# Tuning a minibinder against a DUF7716 protein

The target is a DUF7716 domain-containing protein from Gottfriedia acidiceleris, possibly just one domain of it.

Target sequence: MKNLVELRDLLINTSDFQWNDSLFLPNGEKWDLNSSCYLFDIDELDDNEEIPNFAVENNYCYVLNVADIQDIVVNVKQQRAECSES

The site spans several helices, strands and loops, mixing hydrophobic and charged side chains. The binder has 94 residues and starts out docked through two helices, which I'll call central and C-terminal.

Starting binder: MSEEKKKISPEEVERILAEPYPELHSEFVSSENEEPEEEAKLLLELIKKFASEMKEFVEIIMKELGLTSARERRRFVVRQNSFMLRTILRFLRN

A model of the two together, with the target as the first chain:
Amino acid sequence: MKNLVELRDLLINTSDFQWNDSLFLPNGEKWDLNSSCYLFDIDELDDNEEIPNFAVENNYCYVLNVADIQDIVVNVKQQRAECSES
Amino acid sequence: MSEEKKKISPEEVERILAEPYPELHSEFVSSENEEPEEEAKLLLELIKKFASEMKEFVEIIMKELGLTSARERRRFVVRQNSFMLRTILRFLRN
């Protein structure tokens, strides 16, 4: 199954993660860089499943896809690169 | 009028470099002008704000559309979140 990872690792090393995974985080808690995030490709779910069993059992909620997070990171880095590269 | 030769004086170059980007100039040598953890914190705050504002909106729309299939609901959520996020990121670049 997909790993539980620290949110810090995902946000710093986003290119190491599969873009087609969906991001789940603990529901009802404030999120920080130490939060456990669950990554899962929801296209593998049965038609009657909205979120994976792990998320149901541990009260995780869908947030975004990894591809969405990768887009944010690329956007920010491109702006920084325009300023710092010379 | 023509810019065929080196027309920029050393004083003009220094003036251009002294433009209002002092953080970029002071951080140029270190090349680590932003710590990865600080960028991750900023990204996290953006994700938190987006998730908080969009989750309720998407749930209301799914209820209004009468989406009852788990497959339809999860696909709708993913599609709407991606669309809204890309729209917001476009505004942030401007």
């Amino acid at each position: 199954m997909k790993n539980l990872v620290e949110l810090r690792d995902l946000l710093i090393n986003t290119s190491d993660f599969q873009w087609n995974d969906s991001l789940f985080l603990p529901n009802g808690e404030k999120w920080d860089l130490n939060s456990s995030c669950y990554l899962f490709d929801i296209d593998e779910l049965d038609d009657n499943e909205e979120i994976p069993n792990f998320a149901v059992e541990n009260n995780y909620c869908y947030v975004l896809n990894v591809a969405d997070i990768q887009d944010i990171v690329v956007n920010v880095k491109q702006q920084r690169a325009e300023c710092s590269e010379s | 009028m023509s810019e065929e030769k080196k027309k920029i004086s050393p004083e003009e170059v220094e003036r251009i470099l002294a433009e209002p980007y002092p953080e970029l100039h002071s951080e140029f040598v270190s090349s680590e002008n932003e710590e990865p953890e600080e960028e991750a914190k900023l990204l996290l705050e953006l994700i938190k704000k987006f998730a908080s504002e969009m989750k309720e909106f998407v749930e209301i729309i799914m209820k209004e559309l009468g989406l009852t299939s788990a497959r339809e609901r999860r696909r709708f959520v993913v599609r709407q979140n991606s669309f809204m996020l890309r729209t917001i990121l476009r505004f942030l670049r401007n």

All structures here, and all calls on whether binding rises, falls or holds, are computed rather than measured. Each mutant is built on and compared with the baseline, meaning the best design so far.

## 1. A70P

If A70P goes into the binder, predicted binding improves. Position 70 begins the C-terminal helix, and proline touches the same target residues as alanine: Asn48, Glu49 and Glu50. Proline suits a helix's first turn, so it may help by stiffening the backbone. Elsewhere, binder Val29 picks up target Gln79. A70P joins the baseline.

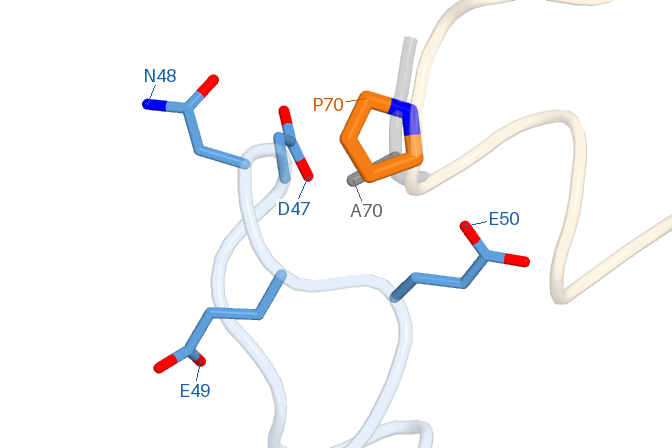
Close-up of A70P by target Asp47, Asn48, Glu49 and Glu50, with the old side chain gray, the new one orange and target residues blue. In every panel, a dashed line is a polar contact in that particular model; only those that persist from model to model count as bonds in the text.

## 2. A40F

The predicted effect of A40F is a steep decline from the baseline. Ala40, in the central helix, sits against target Leu11 and Leu33. Phenylalanine also reaches Ile12, but binder Phe28 and Val29 lose their hold on target Val76, Gln79 and Arg80. My reading is that the rigid ring is too bulky here and disturbs the surrounding fit.

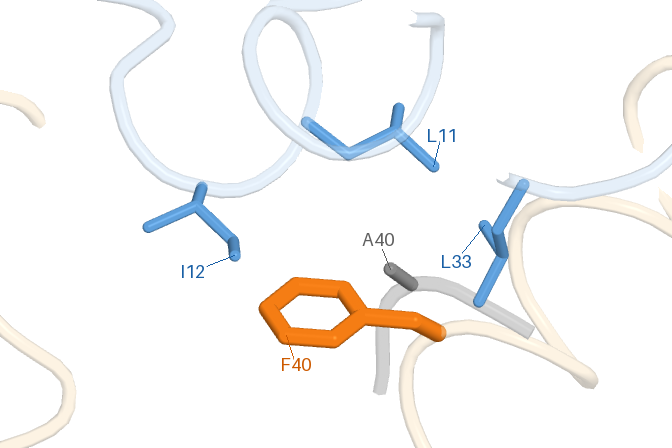
Close-up of A40F with target Leu11, Ile12 and Leu33.

## 3. E39D, L44I, L89V

What E39D, L44I and L89V do, basically, is cut predicted binding sharply. Asp39 preserves the salt bridge to target Arg80, and Ile44 keeps leucine's contacts while adding target Leu11. The clearest local loss is at 89: leucine lies against target Asp71, Ile72 and Asn75, whereas the shorter valine only grazes Asn75. That makes L89V a suspect, though it isn't tested alone.

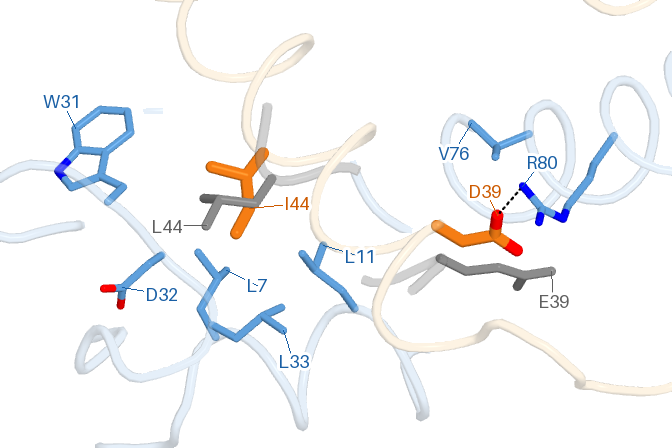
Close-up of L44I and E39D with target Leu7, Leu11, Trp31, Leu33 and Arg80.

## 4. E37D, L85E, R86I

The E37D/L85E/R86I mutant behaves as a weaker binder in the model, and its pose shifts. Asp37 still pairs with target Arg8, while Ile86 gives up only a faint contact with target Asp71. Glu85, however, replaces a leucine resting on target Asp68 and Ile72, putting a negative charge beside Asp68. Repulsion plus lost packing is a plausible explanation.

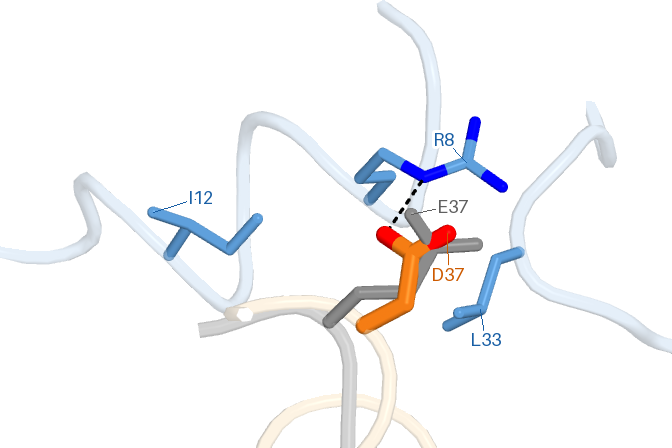
Close-up of E37D with target Arg8, Ile12 and Leu33.

## 5. P70R

Introduce P70R, and binding is predicted to weaken greatly. Arginine might seem a natural match for the target's acidic loop, but it only touches Glu50, without a salt bridge, and loses proline's contacts with Asn48 and Glu49. Binder Phe28 and Val29 also let go of the target. A compact residue apparently serves this spot better than a long, charged one.

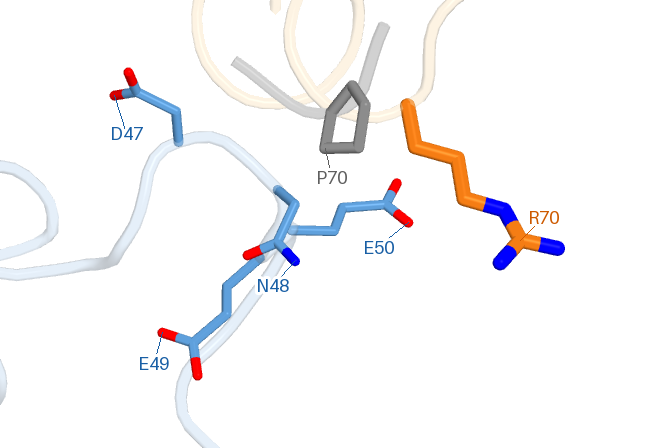
Close-up of P70R with target Asp47, Asn48, Glu49 and Glu50.

## 6. P36K, R74Y

For P36K with R74Y, the affinity prediction is a decline. Lys36 touches target Ile12 just as proline does. Arg74, in the C-terminal helix, hydrogen-bonds to the backbone of target Leu45, Asp46 and Glu49. Tyrosine trades that network for a bond to Ser22 and contacts including Phe24 and Tyr62. The trade may be poor, although losing Pro36 could matter too.

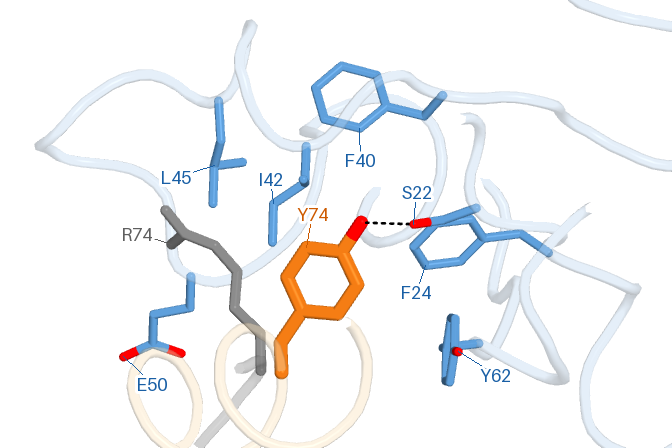
Close-up of R74Y with target Ser22, Phe24, Ile42, Leu45 and Tyr62.

## 7. K48E, A51G, R74K

Together, K48E, A51G and R74K reduce modelled binding. Glu48 stays against target Trp31, but Gly51 loses alanine's contact with that ring and probably destabilizes the central helix. Lys74 keeps the backbone bonds to target Leu45 and Asp46 but misses Glu49, consistent with an amine spanning less than arginine's guanidinium group. Any of these could contribute.

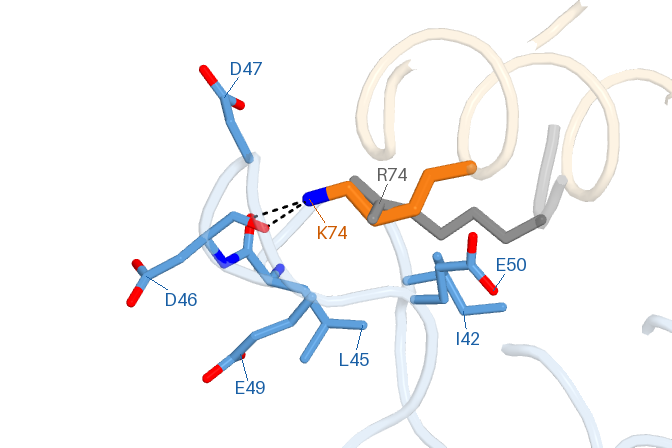
Close-up of R74K with target Ile42, Leu45, Asp46, Glu49 and Glu50.

## 8. E37M, L44F, R93K

The E37M/L44F/R93K mutant comes out as a poorer predicted binder. Neutral Met37 still touches target Arg8 but cannot form glutamate's salt bridge. Phe44 meets the same target residues as leucine (Leu7, Trp31, Asp32 and Leu33), and Lys93 firms up a marginal contact with target Gln79. Binder Phe28 and Val29 again lose their contacts, and no single cause stands out.

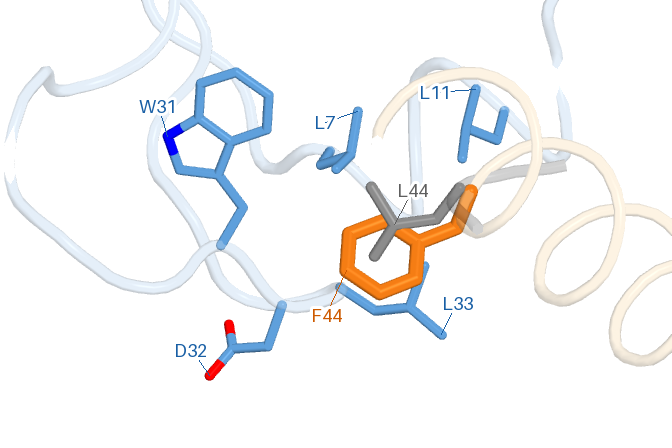
Close-up of L44F with target Leu7, Trp31, Asp32 and Leu33.

## 9. L44V, L89I

If L44V and L89I are introduced, binding is expected to weaken. Val44 no longer reaches target Trp31. Ile89, like valine earlier, loses target Asp71 and Ile72 and merely brushes Asn75. Since isoleucine is the same size as leucine, shape may matter at 89, with branching near the backbone fitting poorly. The paired mutations leave that unproven.

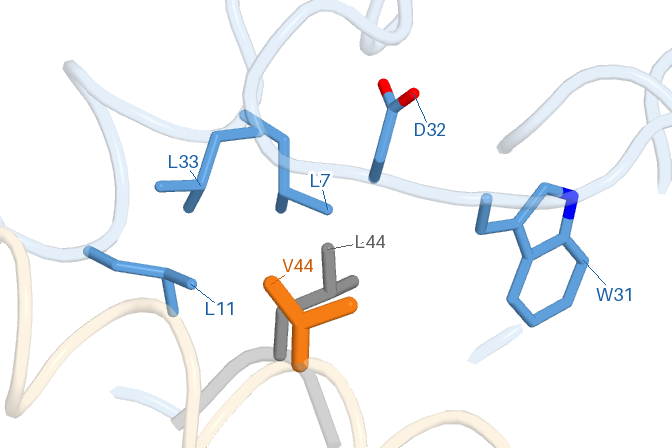
Close-up of L44V with target Leu7, Trp31, Asp32 and Leu33.

## 10. V29L, N81S

The computed verdict on V29L with N81S is an improvement. Leu29, in a binder loop, keeps valine's contact with target Gln79 and adds a backbone hydrogen bond to Arg80. In the C-terminal helix, Ser81 gives up asparagine's contact with target Leu64 and just skims Tyr62, while neighboring Ser82 bonds to target Asp68. Either mutation could be responsible, and both carry forward.

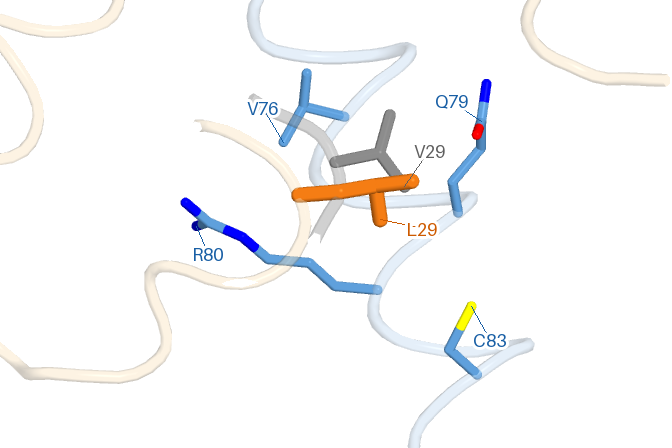
Close-up of V29L with target Val76, Gln79, Arg80 and Cys83.

## 11. F28K, L43F, P70V

What F28K, L43F and P70V do is lower predicted binding drastically and shift the pose. Lys28 loses phenylalanine's contacts with target Ile72, Val76 and Arg80. Phe43 keeps target Leu11 but exchanges Ile72 for Val73, Val76 and Lys77. Val70 retains proline's contacts without its rigidity. Disrupted hydrophobic packing around target Ile72 is one reasonable guess.

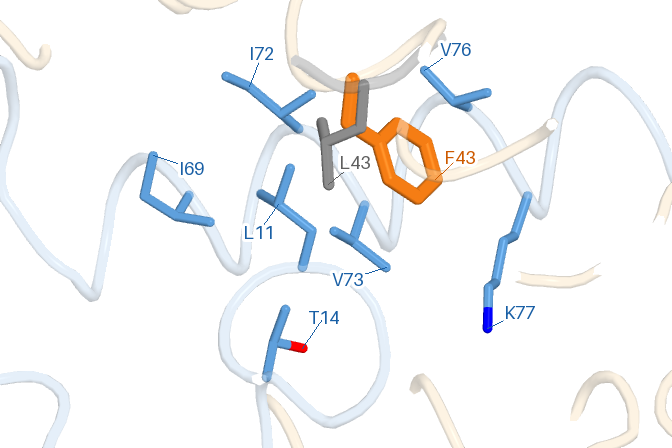
Close-up of L43F with target Leu11, Ile72, Val73, Val76 and Lys77.

## 12. E11K, A40L, M54I

The E11K/A40L/M54I mutant behaves as a stronger binder in the model. Binder position 11 stays off the interface, and Ile54 only grazes target Leu64. Leu40 adds target Ile12 to alanine's Leu11 and Leu33. Binder Leu43 gains target Val73 and Val76, while Phe28 loses Val76.

Phe40 reaches the same residues as Leu40, so leucine may simply fill the space with less strain, though it isn't tested alone. All three mutations join the baseline.

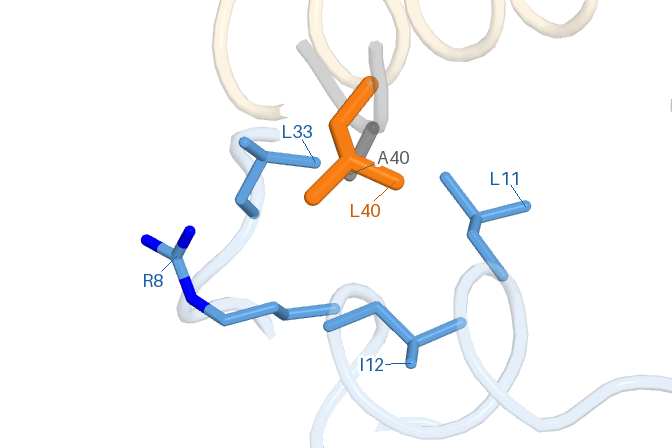
Close-up of A40L with target Arg8, Leu11, Ile12 and Leu33.

## 13. L44T

With L44T, predicted binding stays about the same. Threonine drops leucine's contacts with target Trp31 and Leu33, keeps Asp32 and touches Leu7. The contacts don't explain why this costs so little. The tolerance does caution against blaming position 44 for earlier declines, although the baseline has since changed. Leu44 stays.

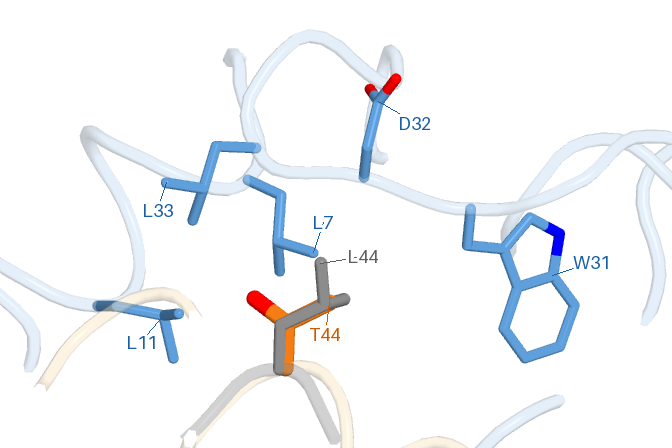
Close-up of L44T with target Leu7, Trp31, Asp32 and Leu33.

## 14. F28Q, E32L, E37D

For F28Q, E32L and E37D, the prediction shows no real departure from the baseline. Phe28 is by now only marginally in contact, so Gln28 gives up little. Leu32, in a loop, gains contact and a backbone hydrogen bond with target Arg80, while Asp37 loses glutamate's salt bridge to target Arg8. Gains and losses may cancel, and none of these mutations is kept.

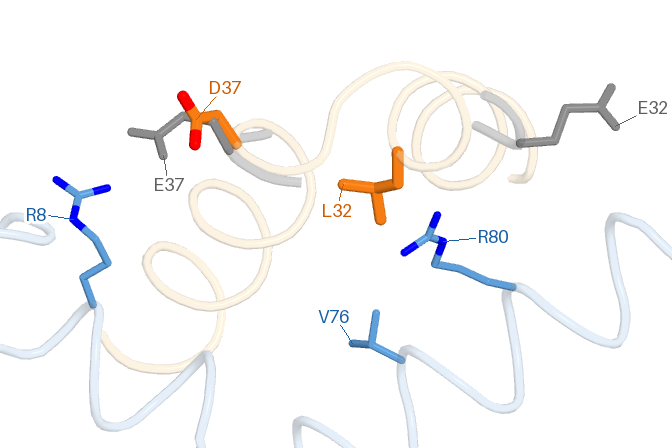
Close-up of E32L and E37D with target Arg8, Val76 and Arg80, the old binder laid onto the new pose.

## 15. L44F, R73P, R93Q

L44F, R73P and R93Q together slash predicted binding, and the pose moves. Phe44 exchanges target Leu33 for Leu7. Pro73 and Gln93 lose the arginines' salt bridges to target Glu50 and Glu82, respectively. Proline at 73 also sits further into the helix than Pro70, where it may distort the turn leading to Arg74.

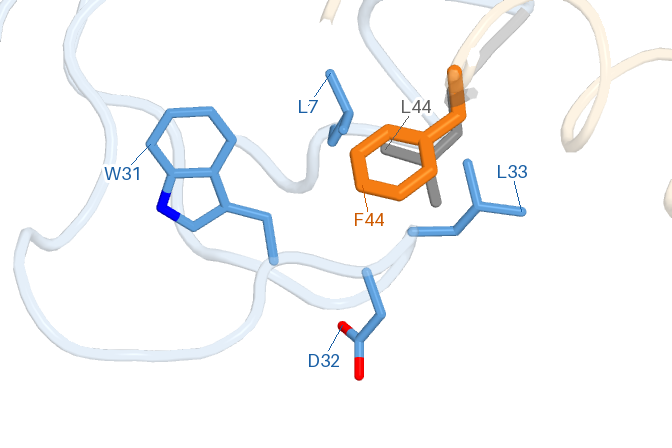
Close-up of L44F with target Leu7, Trp31, Asp32 and Leu33.

## 16. R71K, S82R, L85V

The R71K/S82R/L85V mutant is modelled as an improved binder. Ser82 hardly reaches the target, whereas Arg82 lies along Asn65 and Ala67 and forms salt bridges with Asp68 and Asp71. Val85 preserves leucine's contacts with target Asp68 and Ile72. Lys71 keeps the salt bridge to target Asp47 but loses a backbone bond. The new charge pairing is the likeliest contributor, though it isn't isolated. All three carry forward.

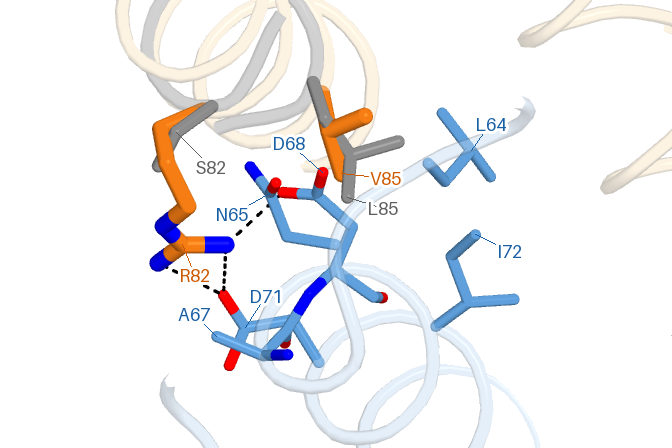
Close-up of S82R and L85V with target Asn65, Ala67, Asp68, Asp71 and Ile72.

## 17. H25V

If H25V is added, binding is expected to stay about level. Position 25 lies in a helix ahead of the central one, and neither residue makes lasting contact with the target. Some contacts reshuffle elsewhere, with no apparent net effect. His25 stays.

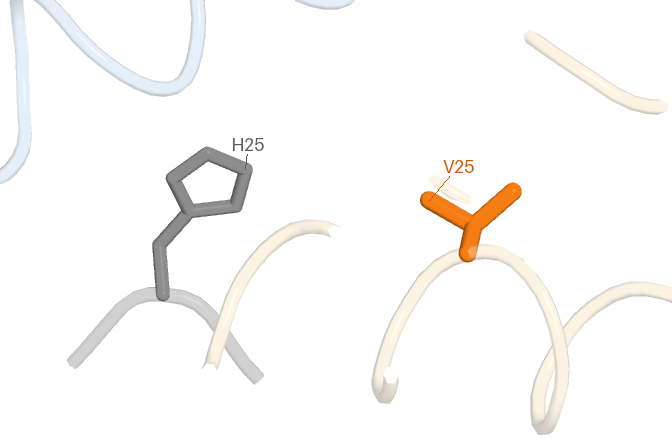
Close-up of H25V, the old binder laid onto the new pose, with no target residue close enough to draw.

## 18. I47L, R74H, R93Y

The predicted result of I47L, R74H and R93Y is a decline. Leu47 keeps target Ile69 but swaps Leu11 for Trp31 and Val63. His74 bonds to target Ser22 and the Glu50 backbone, giving up arginine's bonds to the backbone of Ile42, Leu45, Asp46 and Glu49. Tyr93 touches target Asn75 but loses the salt bridge to Glu82. The lost polar interactions probably contribute.

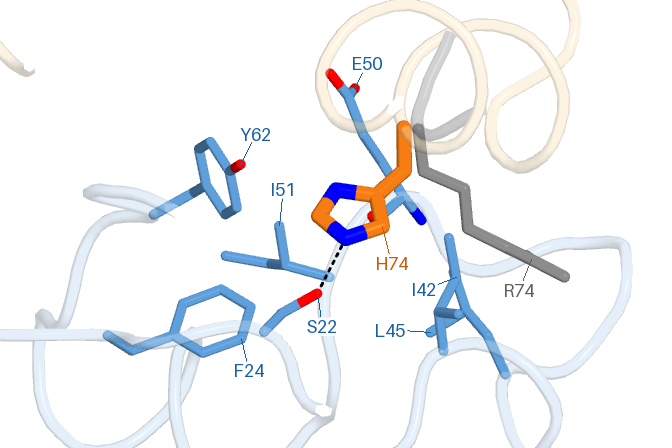
Close-up of R74H with target Ser22, Ile42, Leu45, Glu50 and Tyr62.

## What this target wants

The best design is mutant 16, which carries E11K, V29L, A40L, M54I, A70P, R71K, N81S, S82R and L85V. It is predicted to bind far better than the starting design, with a confidently modelled interface.

Final binder: MSEEKKKISPKEVERILAEPYPELHSEFLSSENEEPEEELKLLLELIKKFASEIKEFVEIIMKELGLTSPKERRRFVVRQSRFMVRTILRFLRN

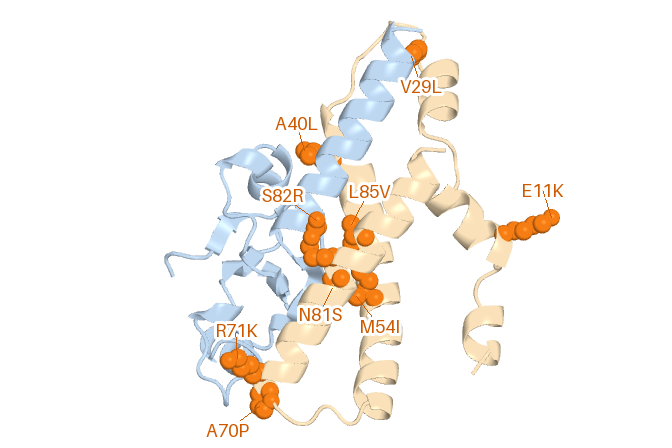
The whole final complex, with the target pale blue, the binder pale orange and side chains that differ from the start as orange spheres.

On the central helix, the predictions favor medium aliphatic side chains. Binder Leu40, Leu43 and Ile47 cover a hydrophobic surface that includes target Leu11, Leu33, Ile69 and Ile72. Binder Glu37 and Glu39 complement the flanking target Arg8, Lys77 and Arg80. Position 44 tolerates threonine, and position 25 tolerates valine.

On the C-terminal helix, they favor proline at 70, followed by positive residues at 71 and 73 for target Asp47 and Glu50. Arg74 looks worth keeping for its bonds to the target backbone, since every mutant replacing it declines, always alongside other mutations. Further along, the favored design has a small serine at 81, arginines at 82 and 93 facing target acids, and valine at 85 and leucine at 89 against target Ile72.

The clearest predicted liabilities are phenylalanine at 40 and arginine at 70, each tested alone. Combined mutants also argue, less firmly, against an acid at 85, proline at 73, and valine or isoleucine at 89.